The starting design is an antibody Fv that lays its CDR-H3 loop along a strand of HypA, a hydrogenase/urease maturation factor from Helicobacter pylori.

Target: MHEYSVVSSLIALCEEHAKKNQAHKIERVVVGIGERSAMDKSLFVSAFETFREESLVCKDAILDIVDEKVELECKDCSHVFKPNALDYGVCEKCHSKNVIITQGNEMRLLSLEMLAE

Starting design: VH: EVQLVQSGAEVKKPGASVKVSCKASGYTFSSYIIHWVRQAPGQGLEWIGGILPKLDTTKYRQKFQGRVTMTADTSTSTVYMELSSLRSEDTAVYYCARDGFYIVDKPPPIRLAVWGQGTLVTVSS VL: DVQVTQSPSSLSASVGDRVTITCRSSQSLLNSYGNNLLSWYLHKPGKAPQLLIYEASFRASGVPDRFSGSGSGTDFTLTISSLQPEDFATYYCMQSYDDIGTFGQGTKVEIK

The predicted pose of the binder on its target:
């Protein structure tokens, strides 16, 4: 499952940061989930609750999900903008169709709350 | 043990500058925001601003913009707050406080989790 | 500018009493992610402030269960369910919605 693979990698990354910070426990994991990430939040939460049990540092961690809005960039004029409800594929400034998603299409680890040794 | 240890009390005249230090230990210095908060006599707490050392990025309350400068020295794990053009109303206890979050990509909302002991700055003629 | 106002400015209570402090914001502190960007701090004379509650309702690490926070949007409440002698202090709410911190004026709790 996509969410299970993503959560497994997230837990490993959290453990890596905890080691770097000399922390023995992570109390909160803050993730950004893009509105276009195709991520099922319910399944992501369920996967996190399952996989955290096998991590000494993440076992009791609270998951905090921040919804991240889509941000677009026009490759023709470099304008960065947020789509309106009707138009995801056209630059609002120059009307080019050469537009990419720069934010809001994936999951990212934003920050951690840790307890030091 | 996470600790923030501040420099000692200062007495300054109006128009001078003061530079207060905050030495951090027990955590990954560069990955946490250090904030500054003050309390003037008989007054409440007032947030001044904060700095994220790894990016050397700062944010200040508008009222202090132009008078405050925050810097970080990663080699000594020390943050400095300099306040210039001092007035009598700048007399206060100044606190540094570490944010509660280890920053990977984006800072969360401000959370003043661990505090220094405070530094009294007195501005008098 | 986001302003926060606490009520009352001071109060006296006995050990064991339930104490309630309110904080009202000039605008909603509920962000687009569903989080209320309000926190509560305790400050005793001669000591550094201490974080009690963040995001309106979550207790900070090491904070006793008698402290709880509630509310959403513009109206927030800190409750001490059974006041203890060590709870004599001034309590502050703080908003961080606009990426800066703004403290309320404080509420002094005196124990009889």
């Amino acid at each position: 499952m996509h969410e299970y693979s993503v959560v497994s990698s997230l837990i490993a990354l959290c453990e890596e940061h905890a080691k770097k910070n000399q922390a023995h426990k992570i109390e909160r994991v803050v993730v950004g989930i893009g509105e276009r990430s195709a991520m099922d939040k319910s399944l992501f939460v369920s996967a996190f609750e399952t996989f955290r049990e096998e991590s000494l540092v993440c076992k009791d961690a609270i998951l905090d999900i921040v919804d991240e809005k889509v941000e677009l960039e026009c490759k023709d004029c470099s304008h960065v903008f947020k789509p309106n409800a009707l138009d995801y594929g056209v630059c609002e400034k120059c009307h080019s169709k050469n537009v990419i998603i720069t934010q809001g299409n994936e999951m990212r680890l934003l920050s951690l709350e840790m307890l030091a040794e | 043990e996470v600790q923030l240890v501040q420099s000692g009390a200062e007495v300054k005249k109006p128009g001078a500058s003061v530079k207060v230090s905050c030495k951090a230990s027990g955590y990954t210095f560069s990955s946490y925001i250090i904030h500054w908060v003050r309390q003037a006599p008989g007054q409440g707490l007032e947030w001044i601003g904060g700095i994220l050392p790894k990016l050397d990025t700062t944010k200040y309350r508008q009222k202090f913009q132009g008078r405050v400068t925050m810097t970080a020295d990663t080699s000594t794990s020390t943050v400095y707050m300099e306040l210039s053009s001092l007035r009598s109303e700048d007399t206060a206890v100044y606190y540094c406080a570490r944010d509660g979050f280890y920053i990977v990509d984006k800072p969360p909302p401000i959370r003043l989790a661990v505090w220094g002991q405070g530094t009294l700055v007195t501005v008098s003629s | 500018d986001v302003q926060v106002t606490q009520s009352p400015s001071s109060l006296s209570a006995s050990v064991g009493d339930r104490v309630t402090i309110t904080c009202r914001s000039s605008q909603s502190l509920l962000n687009s992610y569903g989080n209320n960007l309000l926190s509560w701090y305790l400050h005793k004379p001669g000591k550094a402030p201490q974080l009690l509650i963040y995001e309106a309702s979550f207790r900070a690490s090491g904070v006793p269960d008698r402290f709880s926070g509630s509310g959403s949007g513009t109206d927030f409440t800190l409750t001490i369910s059974s006041l203890q002698p060590e709870d004599f202090a001034t309590y502050y709410c703080m908003q961080s919605y606009d990426d800066i911190g703004t403290f309320g004026q404080g509420t002094k709790v005196e124990i009889k």

Numbering is sequential along each chain; binder residues are marked VH or VL, and unmarked residues are HypA's. CDR-H3 pairs backbone to backbone with Leu110 and Leu112 and reaches helical His17 and Asn21, while VL meets the strands around Arg28 and Val66. All structures and outcomes here are computed, with none measured experimentally.

## Variant 1

VH Gly100 grazes Leu112 and Glu113, VH Lys106 contacts Leu110, and VL Tyr33 contacts Val66 and Asp67. Does VH Gly100→Ile + VH Lys106→Glu + VL Tyr33→Asn do anything to binding?

Prediction: Yes, it weakens it greatly. No reliable pose emerges to show which change is responsible.

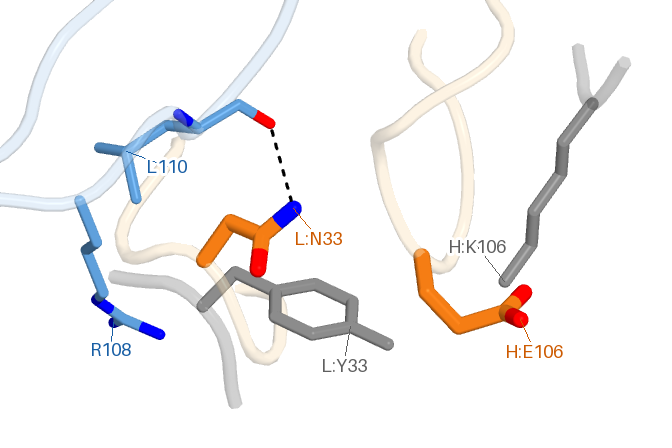
VL Tyr33→Asn and VH Lys106→Glu with Arg108 and Leu110, old binder overlaid on the new pose (old side chains gray, new orange, target blue). These views use one predicted model apiece and draw its polar contacts as dashes; only those that persist from model to model count as bonds in the text.

## Variant 2

VH Phe101 rests against Arg28, Val30 and Ser111 through Glu113. Does VH Phe101→Leu make the association less stable?

Prediction: No, stability is about the same, and the starting design stays. Leucine keeps only Ser111 through Glu113, suggesting that the ring's other contacts add little.

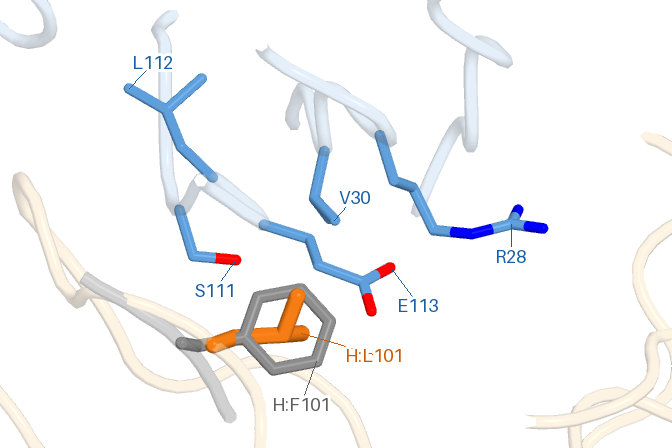
VH Phe101→Leu with Arg28, Val30 and Ser111 through Glu113.

## Variant 3

VH Thr28 hydrogen-bonds to Lys20 and Asn21; beside VH Phe101, VH Tyr102 contacts His17, Asn21, Leu112 and Met114. How does VH Thr28→Asp + VH Phe101→Gly + VH Tyr102→Thr rate for binding?

Prediction: Very harmful, most likely. The pose is uncertain; losing two neighboring rings may remove too much packing.

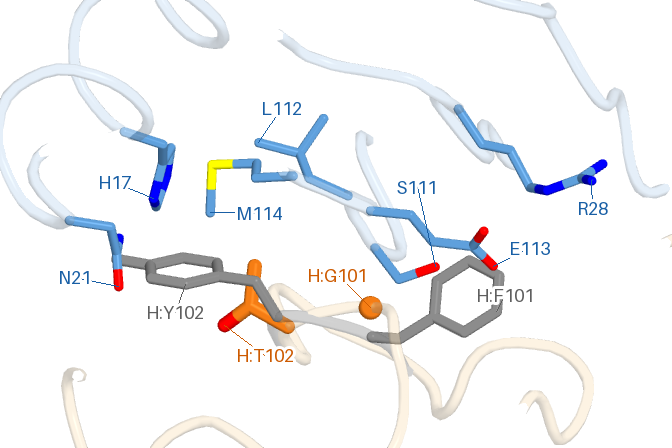
VH Tyr102→Thr and VH Phe101→Gly with His17, Arg28 and Leu112.

## Variant 4

VH Asp105 forms a salt bridge with Arg108 and pairs with Leu110's backbone. Does VH Asp105→Ala affect binding at all?

Prediction: Not really, and it is not kept. Alanine loses the bridge but holds Leu110, so the charge seems dispensable here.

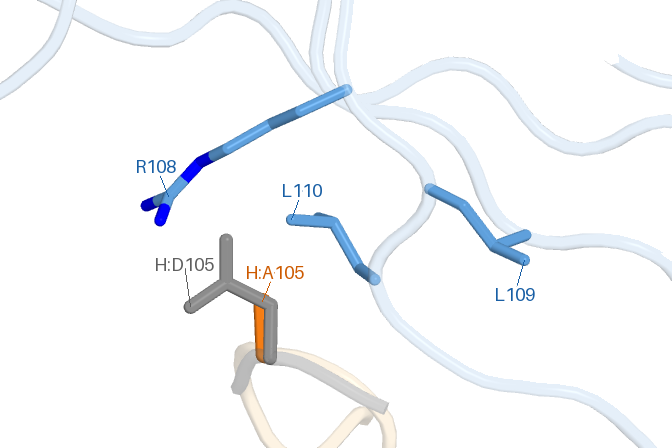
VH Asp105→Ala with Arg108, Leu109 and Leu110.

## Variant 5

VH Lys106 contacts Leu110, VH Pro108 meets Ser111, and VL Tyr33 covers Val66 and Asp67. Does VH Lys106→Glu + VH Pro108→Thr + VL Tyr33→Asn destabilize the association?

Prediction: Yes, greatly, leaving no dependable pose. The two changes shared with variant 1 are suspects, though neither is isolated.

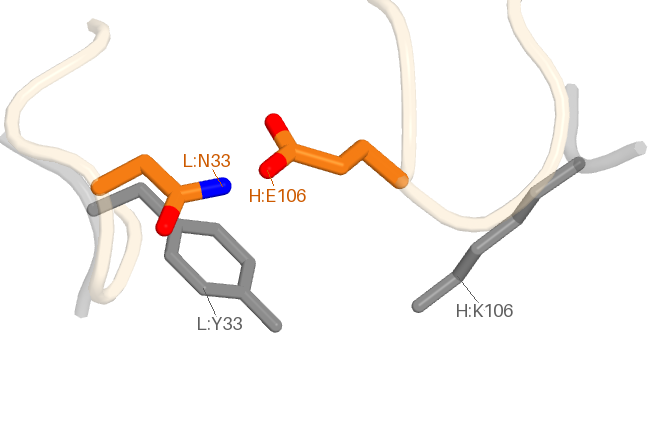
VH Lys106→Glu and VL Tyr33→Asn, old binder overlaid on the new pose.

## Variant 6

VH Thr28 bonds to Lys20 and Asn21, VH Phe101 spans Arg28 and Glu113, and VL Phe58 grazes Arg28. How does VH Thr28→Ser + VH Phe101→Ser + VL Phe58→Arg rate?

Prediction: Beneficial, most likely, and all three carry forward. Both serines make little contact, VL Arg58 lies against Arg28 despite their like charges, and VL Asn35 gains a hydrogen bond to Asp64. Polar residues may suit this charged patch better than rings, but no single change can be credited.

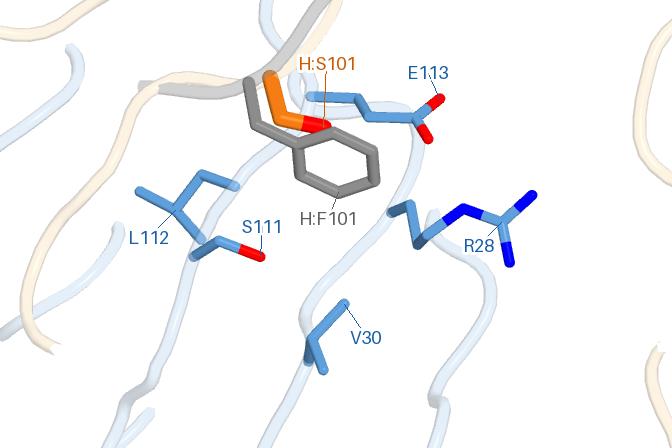
VH Phe101→Ser with Arg28, Val30 and Ser111 through Glu113.

## Variant 7

In CDR-L1, VL Asn35 hydrogen-bonds to Asp64. Does VL Asn35→Tyr do anything to binding?

Prediction: Yes, it strengthens it, giving the best design so far. Tyrosine keeps the bond and adds packing against Val66, probably helping because it offers both a hydroxyl and a broad nonpolar face.

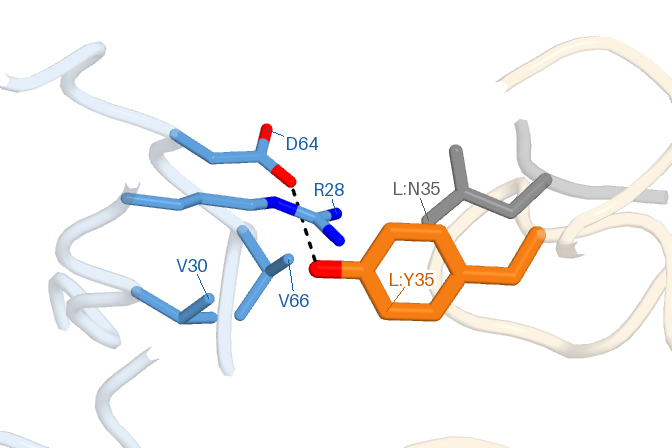
VL Asn35→Tyr with Asp64 and Val66, old binder overlaid on the new pose.

## Variant 8

VH Gly26 grazes Ala116, VH Ser28 bonds to Asn21, and VL Tyr33 contacts Val66 and Glu68. Does VH Gly26→Met + VH Ser28→His + VL Tyr33→Trp make the association less stable?

Prediction: No, stability is similar, and none is kept. Methionine brushes Asn21, histidine contacts Lys20 and Asn21, and tryptophan trades Glu68 for Leu110. Gains and losses may cancel.

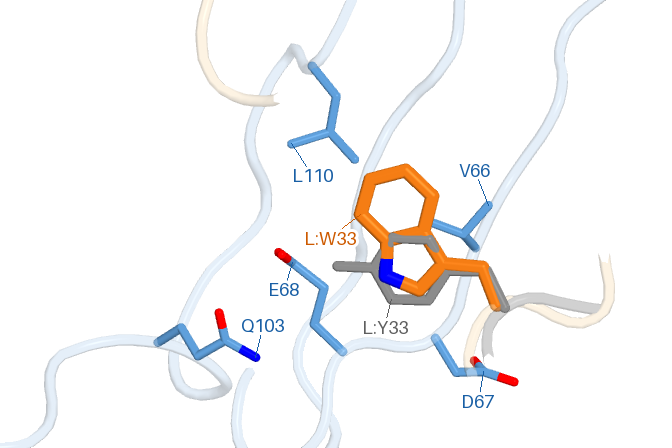
VL Tyr33→Trp with Val66, Glu68 and Leu110.

## Variant 9

VH Lys106 contacts Gln103 and Leu110, VL Leu37 has no lasting contact, and VL Arg58 meets Arg28 and salt-bridges Asp64. How does VH Lys106→Gly + VL Leu37→Tyr + VL Arg58→Asn rate?

Prediction: Very harmful, most likely. Glycine retains only the Leu110 backbone bond, and both new VL residues merely skim HypA. The lost Asp64 bridge may contribute.

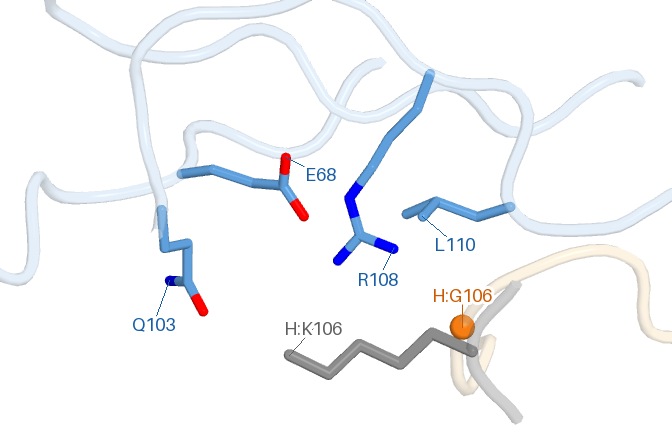
VH Lys106→Gly with Gln103, Arg108 and Leu110.

## Variant 10

Besides touching Gln103 and Leu110, VH Lys106 sits near positively charged Arg108. Does VH Lys106→Gly alone affect binding?

Prediction: Not really, and lysine stays. The backbone bond to Leu110 survives, apparently sufficing. This implicates the VL changes in variant 9, alone or in combination with glycine.

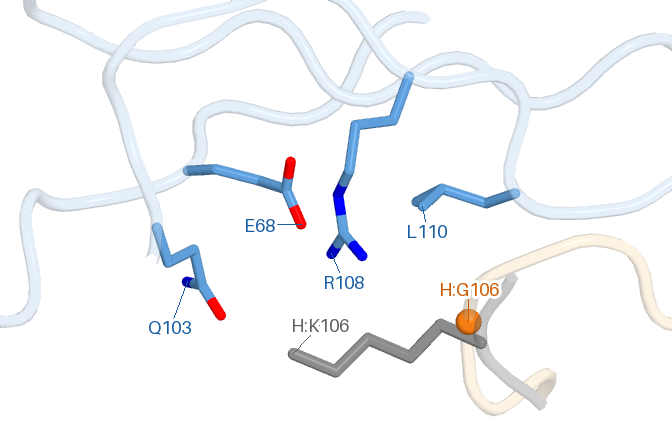
VH Lys106→Gly with Glu68, Gln103, Arg108 and Leu110.

## Variant 11

VH Ser28 bonds to Asn21, VH Val104 nestles against His17 and Leu109, and VL Arg58 bridges to Asp64. Does VH Ser28→Gln + VH Val104→Trp + VL Arg58→Gln destabilize the association?

Prediction: Yes, greatly. Without a trustworthy pose, crowding by tryptophan and loss of arginine's charge remain only possible causes.

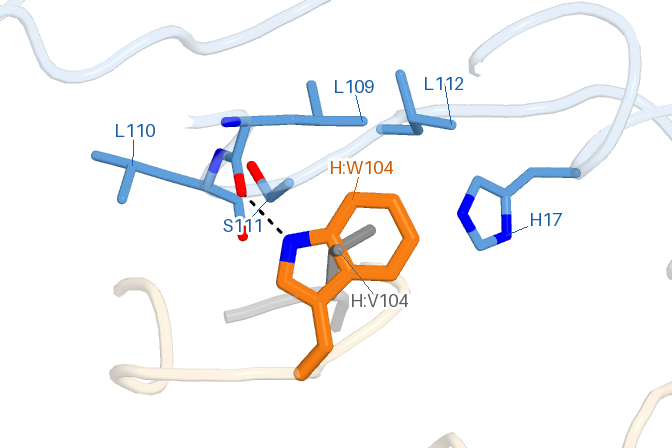
VH Val104→Trp with His17, Leu109 and Leu110.

## Variant 12

VH Ser31, in CDR-H1, has no consistent target contact. How does VH Ser31→Asn rate for binding?

Prediction: Neutral, most likely, and it is not kept. Asparagine does not engage HypA either, which probably explains the indifference.

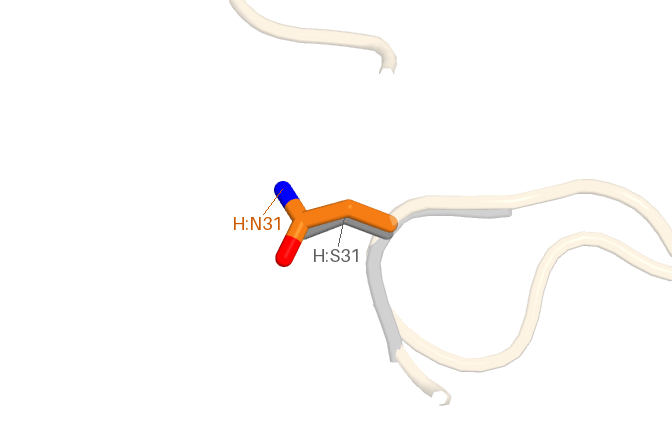
A close-up of VH Ser31→Asn.

## Variant 13

VH Asp105 and VL Glu55 form salt bridges with Arg108 and Arg28 respectively, and VL Tyr33 hydrogen-bonds to Glu68. Does VH Asp105→Met + VL Tyr33→Lys + VL Glu55→Tyr affect binding?

Prediction: Yes, it weakens it. All three interactions disappear, though methionine holds Leu110 and lysine holds Val66. Since variant 4 tolerates losing the Arg108 bridge, the VL changes look likelier causes.

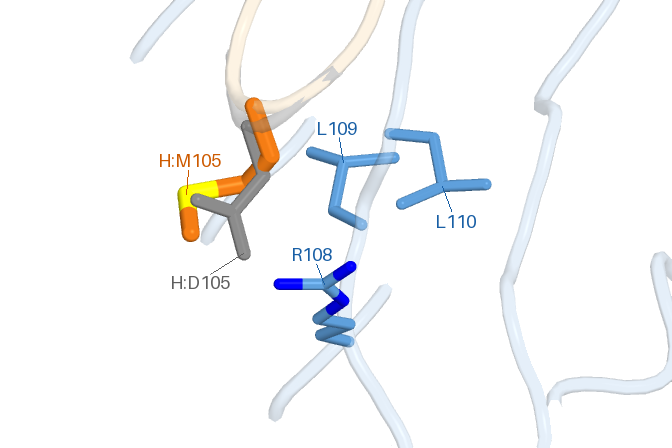
VH Asp105→Met with Arg108, Leu109 and Leu110.

## Variant 14

VH Pro108 touches Ser111, VH Arg111 bridges to Glu113, and VL Tyr33 contacts Val66 and Glu68. Does VH Pro108→Thr + VH Arg111→Lys + VL Tyr33→Asn make the association less stable?

Prediction: Yes, it becomes less stable. Lysine keeps the bridge, but threonine only brushes HypA, asparagine trades Glu68 for Asp67, and VH Lys106 releases Leu110. Removing rigid proline may loosen the loop.

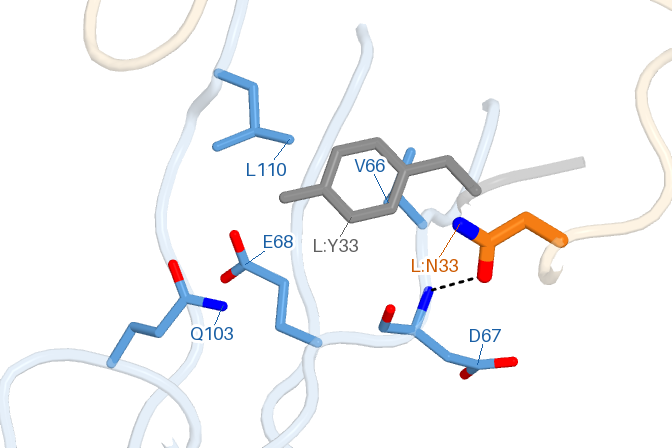
VL Tyr33→Asn with Val66, Asp67 and Glu68.

## Variant 15

VH Arg111 lies against Glu113 in a salt bridge. How does VH Arg111→Lys rate alone?

Prediction: Slightly beneficial, most likely, and it joins the best design so far. Lysine keeps both packing and bridge while approaching like-charged Arg28, so the contacts do not explain the gain. Variant 14's loss probably involves its other changes.

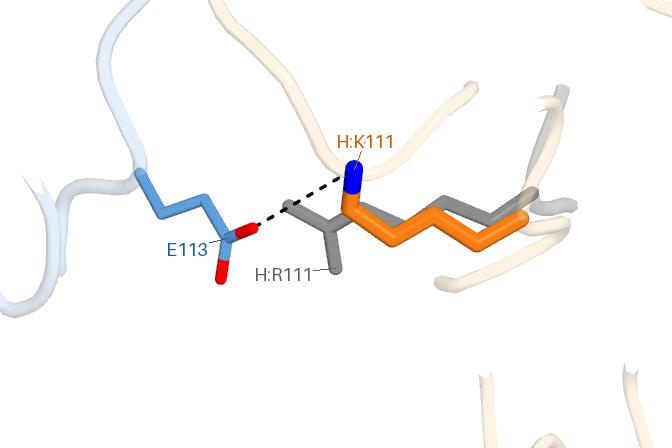
VH Arg111→Lys with Glu113.

## Variant 16

VH Tyr102 hydrogen-bonds to His17 and fits among Asn21, Leu112 and Met114. Does VH Tyr102→Trp do anything to binding?

Prediction: Yes, it weakens it greatly, and no convincing pose remains. Tryptophan is larger and lacks the hydroxyl, so it probably fits poorly between helix and strand.

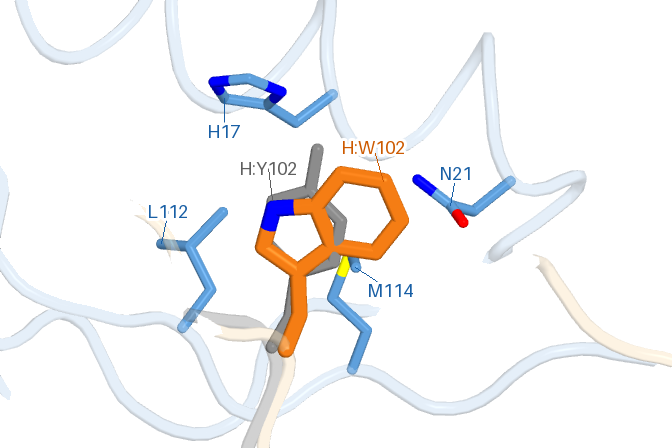
VH Tyr102→Trp with His17, Asn21, Leu112 and Met114.

## Variant 17

VH Val104 sits against His17, Leu109 and Leu110. Does VH Val104→Tyr destabilize the association?

Prediction: Yes, it becomes less stable. Tyrosine reaches Leu13 but loses packing with Leu110, and VH Asp105 loses its salt bridge. A bulky ring may strain the loop, consistent with variant 11.

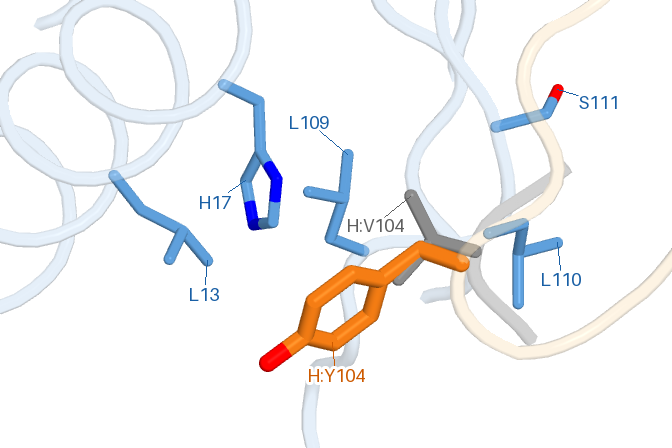
VH Val104→Tyr with Leu13, His17, Leu109 and Leu110.

## Variant 18

VH Ser101 only skims Ser111 through Glu113. How does VH Ser101→Phe rate for binding?

Prediction: Very harmful, most likely. The restored ring contacts Arg28 and Glu113, while VH Lys111 loses its packing against Glu113. It may crowd this charged patch, suggesting that serine contributes to variant 6's gain.

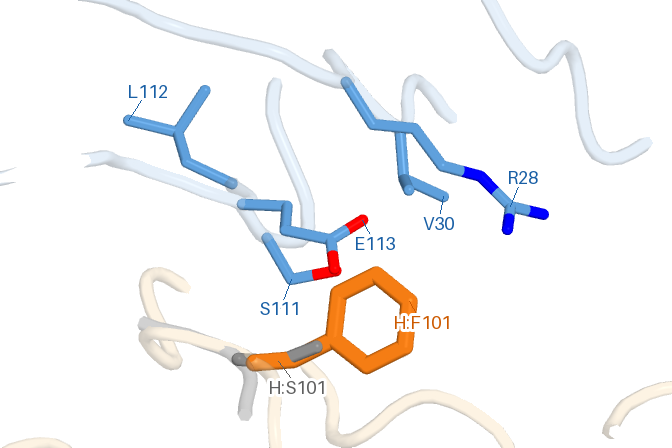
VH Ser101→Phe with Arg28, Val30 and Glu113.

## Variant 19

VH Ser101 skims Glu113, VH Lys106 contacts Leu110, and VL Tyr33 covers Val66 and Glu68. Does VH Ser101→Arg + VH Lys106→Gly + VL Tyr33→Asn affect binding?

Prediction: Yes, it weakens it greatly. Arginine bridges to Glu113 but nears Arg28, glycine keeps its backbone bond, and asparagine bonds only to Ile65's backbone. With glycine neutral in variant 10, the other two changes are likelier causes.

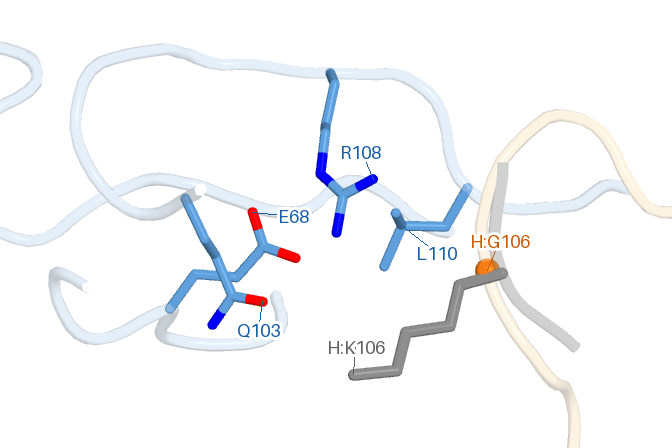
VH Lys106→Gly with Gln103, Arg108 and Leu110.

## What does HypA want from a binder?

The best design overall carries VH Thr28→Ser + VH Phe101→Ser + VH Arg111→Lys + VL Asn35→Tyr + VL Phe58→Arg and is predicted to bind far better than the start.

Final design: VH: EVQLVQSGAEVKKPGASVKVSCKASGYSFSSYIIHWVRQAPGQGLEWIGGILPKLDTTKYRQKFQGRVTMTADTSTSTVYMELSSLRSEDTAVYYCARDGSYIVDKPPPIKLAVWGQGTLVTVSS VL: DVQVTQSPSSLSASVGDRVTITCRSSQSLLNSYGYNLLSWYLHKPGKAPQLLIYEASRRASGVPDRFSGSGSGTDFTLTISSLQPEDFATYYCMQSYDDIGTFGQGTKVEIK

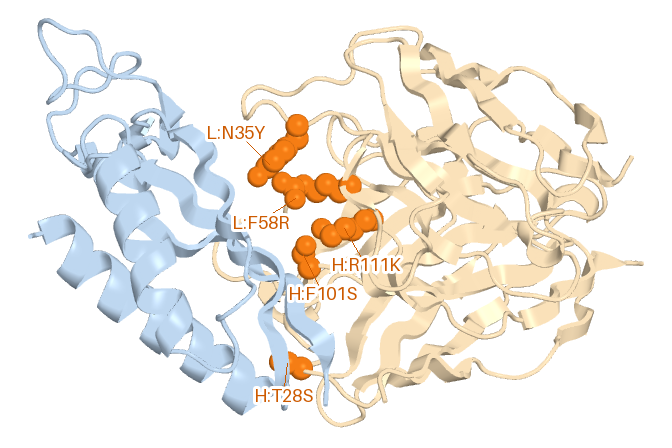
The final complex, with HypA pale blue, the binder pale orange and side chains differing from the start as orange spheres.

The predictions favor a CDR-H3 backbone paired with Leu110 and Leu112, with VH Tyr102 and compact VH Val104 fitting between strand and helix. Around Arg28, Asp64 and Glu113, they favor small VH Ser101 alongside the charged partners VH Lys111, VL Glu55 and VL Arg58, although the last two are never varied alone. Over Val66 they favor aromatic side chains: VL Tyr35 and, less certainly, VL Tyr33. The side chains of VH Asp105 and VH Lys106 each appear dispensable.

They argue against tryptophan at VH 102, large rings at VH 104 and phenylalanine at VH 101. Every combination putting asparagine or lysine at VL 33, or removing VL Arg58, also fares worse.